Interviewer: The target is the molybdopterin synthase sulfur carrier subunit from Planctomycetia: MTLTVLLFARAKELVQRDAVSVILPPSATVGDLRSRLAAEFPQLSSLLGVCVIAVNHDFADDSRGLLPSDEIAVIPPVSGG

The starting antibody Fv, numbered sequentially along each chain, is: VH: QVQLQESGPGLVKPSETLSLTCTVSGFISFLDRFHWVRQAPGKGLEWLGVIEPSGDTDYNTPFTSRLTISVDTSKNQFSLKLSSVTAADTAVYYCARGRKTALSHWGQGTLVTVSS VL: EIVLTQSPDFQSVTPKEKVTITCRASQSVEIFLHWYQQKPDQSPKLLIKHATQLASGIPSRFSGSGSGTDFTLTINSLEAEDAATYYCQQSYDTPWTFGQGTKLEIK

Designer: All structures and binding outcomes here are computed predictions, not measurements.

Interviewer: VH R33 touches target L7, F8 and D18, while VL F32 lies against target T4, A19, V20 and S21. Do VH R33->E and VL F32->L push affinity up or down?

Designer: Far down, in the prediction, with no reliable placement on the target. An acid near target D18 and the loss of an aromatic ring could both hurt.

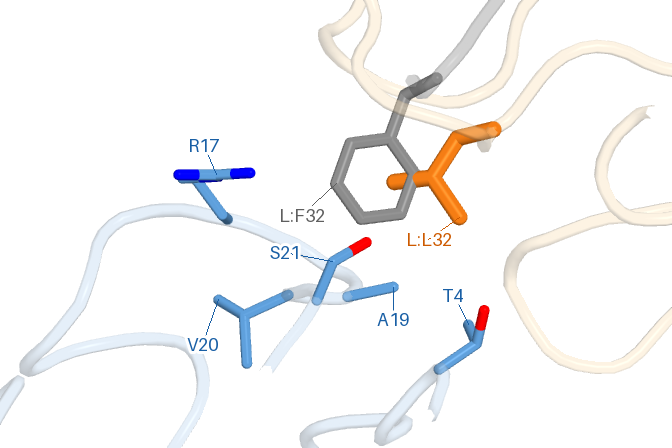
VL F32->L is shown with the old side chain gray, the new one orange, and target T4, A19, V20 and S21 blue. These views use one predicted model apiece and draw its polar contacts as dashes; the description keeps to bonds found in a majority of the models.

Interviewer: VL D93 only grazes target Q16. With VL D93->G, does the binder hold on any differently?

Designer: It is predicted to hold on better, and this becomes the template. Glycine makes no lasting contact and VL I31 leaves target S21, so the contacts don't explain the gain.

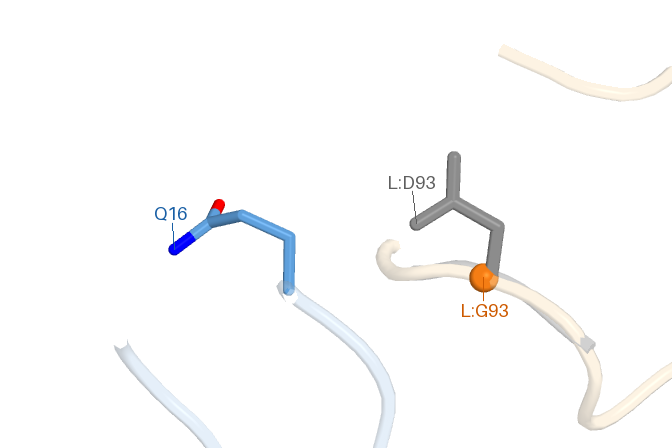
VL D93->G is shown beside target Q16.

Interviewer: VH E52 rests on target F8 and forms a salt bridge with target K12. Does VH E52->D strengthen binding?

Designer: Yes, predicted binding strengthens, and the change is kept. The shorter aspartate gives up the bridge and only brushes F8, while VL I31 regains target S21. That bridge seems dispensable, perhaps because VH D56 also pairs with K12.

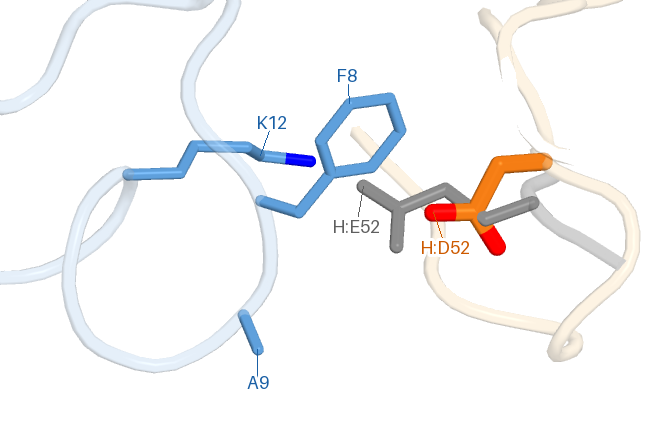
VH E52->D is shown with target F8, A9 and K12.

Interviewer: Next come VH F30->I, R99->G and K100->H, plus VL T52->S. VH F30 covers target A54, F59 and I75, VH R99 bonds to target H57 and E71, and VH K100 meets target D70 and E71. VL T52 has no stable partner. Does this improve on the template?

Designer: No, predicted binding is on a par, so the template stays. Isoleucine loses target A54 and glycine drops the arginine's bonds, but histidine reaches target T4 and L6. Gains may offset losses.

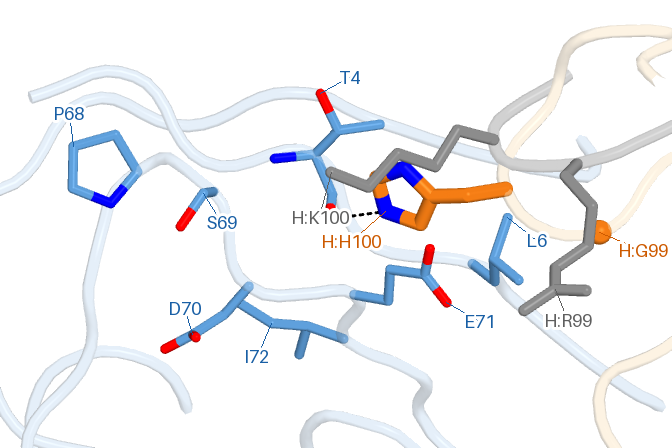
VH K100->H and R99->G are shown with target T4, L6, D70 and E71.

Interviewer: What about VH K100->S with VL P95->T? The lysine hydrogen-bonds to the backbone of target D70 and leans on E71, while the proline has no regular contact. Up or down?

Designer: Up, as modelled, and both join the template. Serine skims target L6 and E71, and threonine stays out of contact. Elsewhere, VL H50 gains target T4, and VL T94 gains target K12 and Q16. Either change might let the VL loops settle closer.

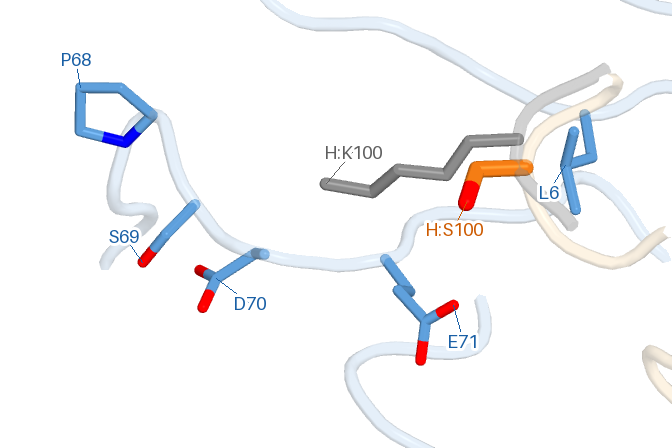
VH K100->S is shown with target L6, D70 and E71.

Interviewer: VH A102 has no consistent target contact. Does VH A102->S alter the hold?

Designer: Not really, by the prediction, and it isn't kept. Serine finds no partner either, which probably explains the indifference.

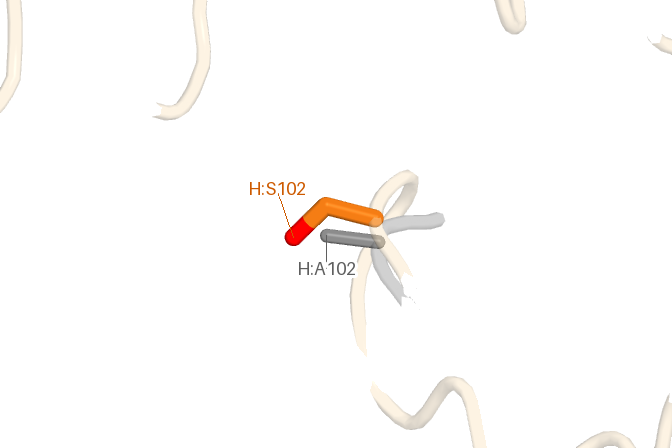
VH A102->S is shown with no target residue close enough to draw.

Interviewer: Take VH F30->I with VL E30->N, F32->N and W96->S. VH F30 touches target A54, H57, F59 and I75. In VL, E30 bonds to target R17 and S21, F32 covers the target strands around T4 and V20, and W96 bonds to target D18. Is binding strengthened?

Designer: No, predicted binding gets far weaker. VH I30 retains only target I75, VL N32 just brushes target R17, and VL N30 and S96 disengage. Thinning both aromatic patches at once probably costs more than a new backbone bond between VL G93 and target D18 repays.

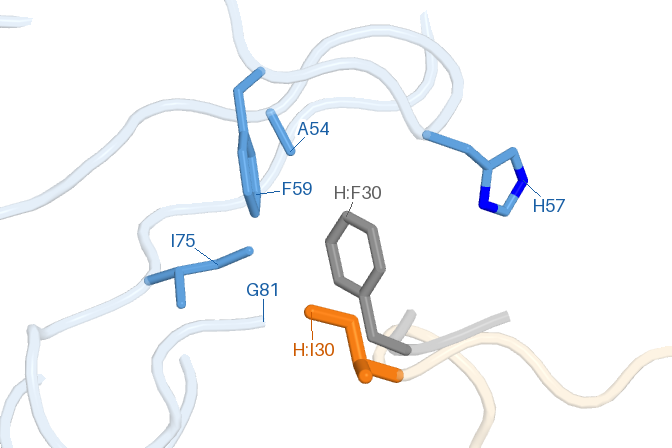
VH F30->I is shown with target A54, H57, F59 and I75.

Interviewer: VH S100 lightly touches target L6 and E71. Is VH S100->Y an improvement on the template?

Designer: No, computed binding declines. Tyrosine hydrogen-bonds to the target backbone at T4 and I72 and presses against T4, L6 and E71, yet VH R99 loses its packing against E71. The large ring may crowd its neighbour, so added contacts need not help.

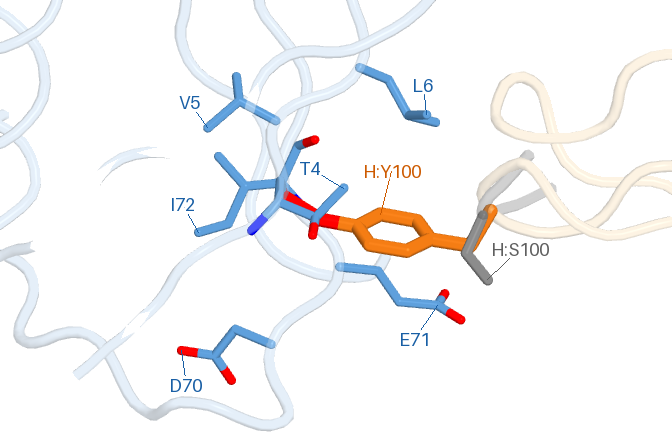
VH S100->Y is shown with target T4, L6, E71 and I72.

Interviewer: VH F30 sits on the patch around target F59, and VL Y92 both hydrogen-bonds to and lies along target R17. Which way do VH F30->W and VL Y92->K move affinity?

Designer: Down, in the prediction. Tryptophan keeps target F59 and I75 but loses A54 and H57. Lysine still touches R17, without the hydrogen bonds and with a like charge. Either could be responsible.

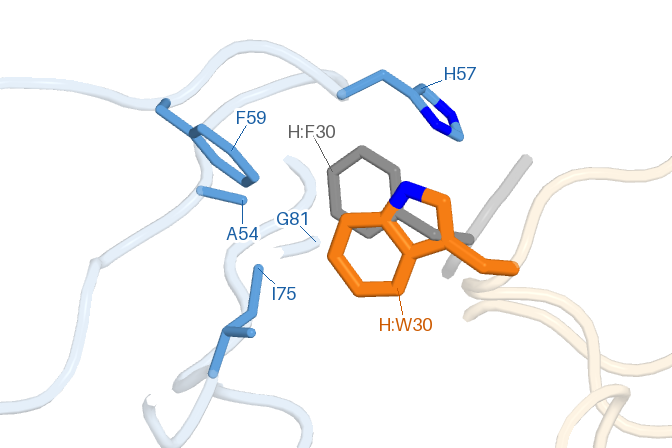
VH F30->W is shown with target A54, H57, F59 and I75.

Interviewer: Suppose we swap in VH D56->T and S100->G with VL F32->N and G93->F. VH D56 pairs with target K12, and VH S100 grazes target L6 and E71. VL F32 covers the target strands, and VL G93 skims target Q16 to D18. Does the hold differ?

Designer: It is predicted to loosen greatly, leaving no dependable arrangement to inspect. Losing the salt bridge or the ring, or adding bulk at the glycine, could each contribute.

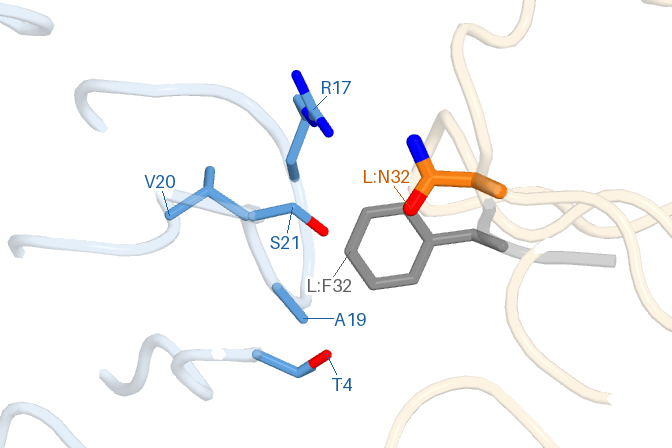
VL F32->N is shown with target T4, R17, A19, V20 and S21.

Interviewer: VL Y92 holds target R17 through packing and hydrogen bonds. Does VL Y92->W tighten binding?

Designer: No, modelled binding stays roughly where it is, and tyrosine remains. Tryptophan preserves the packing and backbone bond, so another aromatic seems adequate, even though VH R99 loses its salt bridge to target E71.

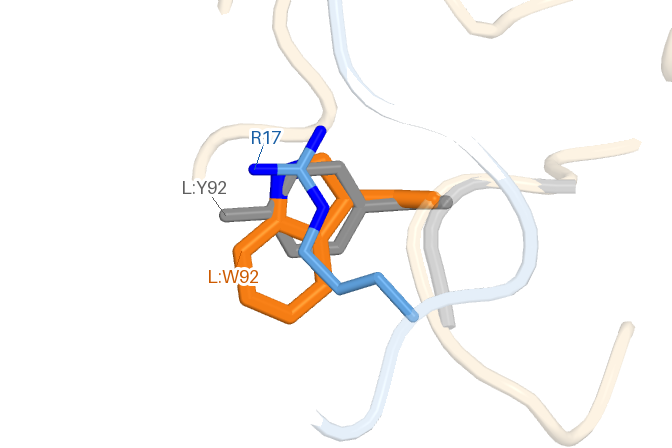
VL Y92->W is shown beside target R17.

Interviewer: VH F27 makes no sustained contact with the target. Does VH F27->R beat the template?

Designer: No, the predictions are comparable, and the template stands. Arginine doesn't engage either, suggesting this position contributes little.

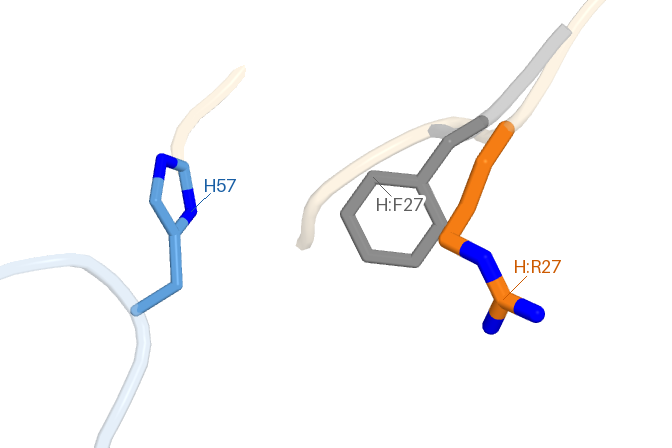
VH F27->R is shown near target H57.

Interviewer: VL T94 nestles against target K12, Q16 and R17. Does VL T94->N raise or lower affinity?

Designer: It lowers predicted affinity. Asparagine only skims Q16 and R17, and the salt bridge from VH R99 to target E71 goes too. Threonine's branched shape probably fills this spot better than a more polar amide.

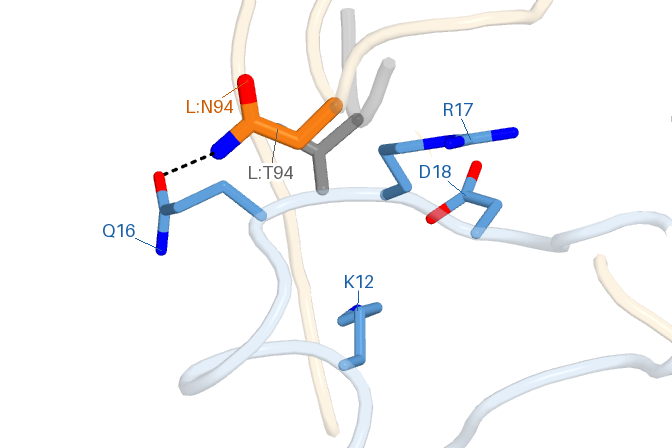
VL T94->N is shown with target K12, Q16, R17 and D18.

Interviewer: Consider VH L31->Y and G98->T with VL T95->V and W96->S. The leucine touches target F8, the tryptophan bonds to target D18, and the other two have no firm contact. Does the binder hold differently?

Designer: It is predicted to hold better, and all four enter the template. VH Y31 hydrogen-bonds to the target backbone at A54 and H57 and also packs against E71 and A73. The other new residues make no lasting contact. Target D18 gains a salt bridge with VH R33 and a backbone bond with VL G93, while VH R99 lets go of target E71. Tyrosine is a plausible contributor, but no round isolates it.

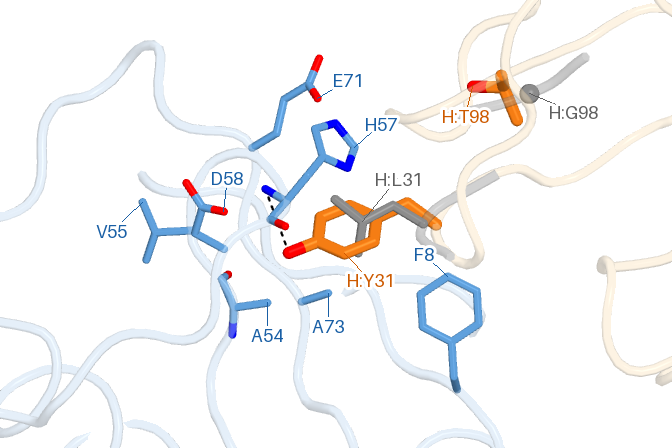
VH L31->Y and G98->T are shown with target F8, A54, H57, E71 and A73.

Interviewer: VH D52 now rests against target F8. Does VH D52->P strengthen the hold?

Designer: No, expected binding is about the same, so aspartate stays. Proline also meets F8, and VH D56 adds a backbone hydrogen bond with target K12. Charge at VH position 52 appears unnecessary.

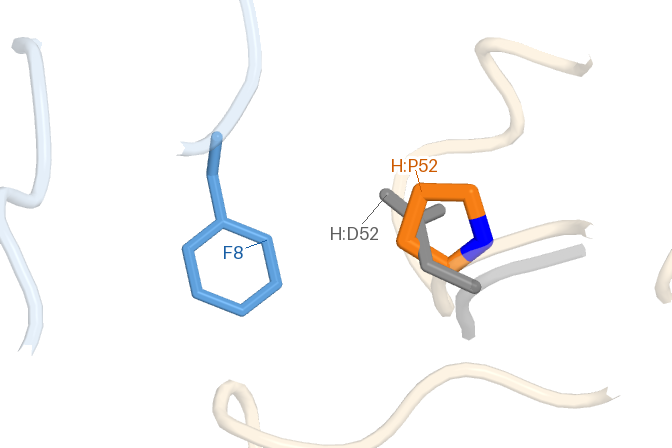
VH D52->P is shown beside target F8.

Interviewer: How do VH R33->K and D52->Y with VL F32->Y and T94->I compare with the template? VH R33 engages target L7, F8 and D18, and VH D52 touches F8. VL F32 covers target T4 and A19 to S21, and VL T94 meets target K12, Q16 and R17.

Designer: Predicted binding declines. Isoleucine keeps the threonine's contacts, and the tyrosines add hydrogen bonds, VH Y52 to target D18 and VL Y32 to target V20 and S21. However, VH K33 loses target L7, VL Y32 loses target T4, and VL G93 loses its bond with D18. Those losses may outweigh the additions.

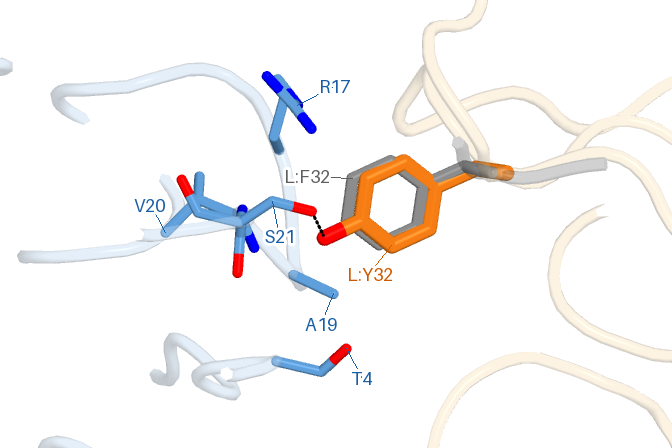
VL F32->Y is shown with target T4, R17, A19, V20 and S21.

Interviewer: Which design comes out best overall?

Designer: The one carrying VH L31->Y, E52->D, G98->T and K100->S, with VL D93->G, P95->V and W96->S. It is predicted to bind far better than the start, with a confidently modelled interface: VH: QVQLQESGPGLVKPSETLSLTCTVSGFISFYDRFHWVRQAPGKGLEWLGVIDPSGDTDYNTPFTSRLTISVDTSKNQFSLKLSSVTAADTAVYYCARTRSTALSHWGQGTLVTVSS VL: EIVLTQSPDFQSVTPKEKVTITCRASQSVEIFLHWYQQKPDQSPKLLIKHATQLASGIPSRFSGSGSGTDFTLTINSLEAEDAATYYCQQSYGTVSTFGQGTKLEIK

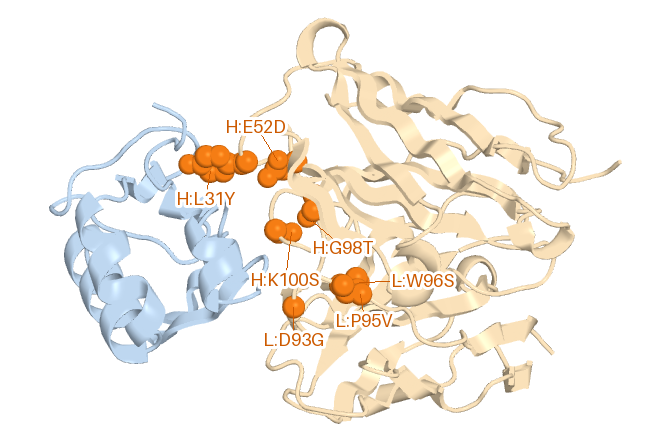
The whole final complex is shown with the target pale blue, the binder pale orange, and side chains that differ from the start as orange spheres.

Interviewer: So what does this target want from a binder?

Designer: The predictions favor aromatics on two patches. VH F30 covers target F59 and I75, with VH Y31 bonding to the nearby target backbone, and VL F32 covers target T4 and A19 to S21. Every design replacing VL F32 fares worse, though none of these three positions is changed alone.

Around the target's K12 to D18 stretch, they favor arginine at VH 33 for D18, acids at VH 56 and 58 for K12, and an acid at VL 30 with an aromatic at VL 92 for R17. Single changes support glycine at VL 93, threonine at VL 94 and something shorter than glutamate at VH 52.

They argue against tyrosine at VH 100 and asparagine at VL 94 and, on evidence from combined changes only, against an acid at VH 33 or removing the ring at VL 32.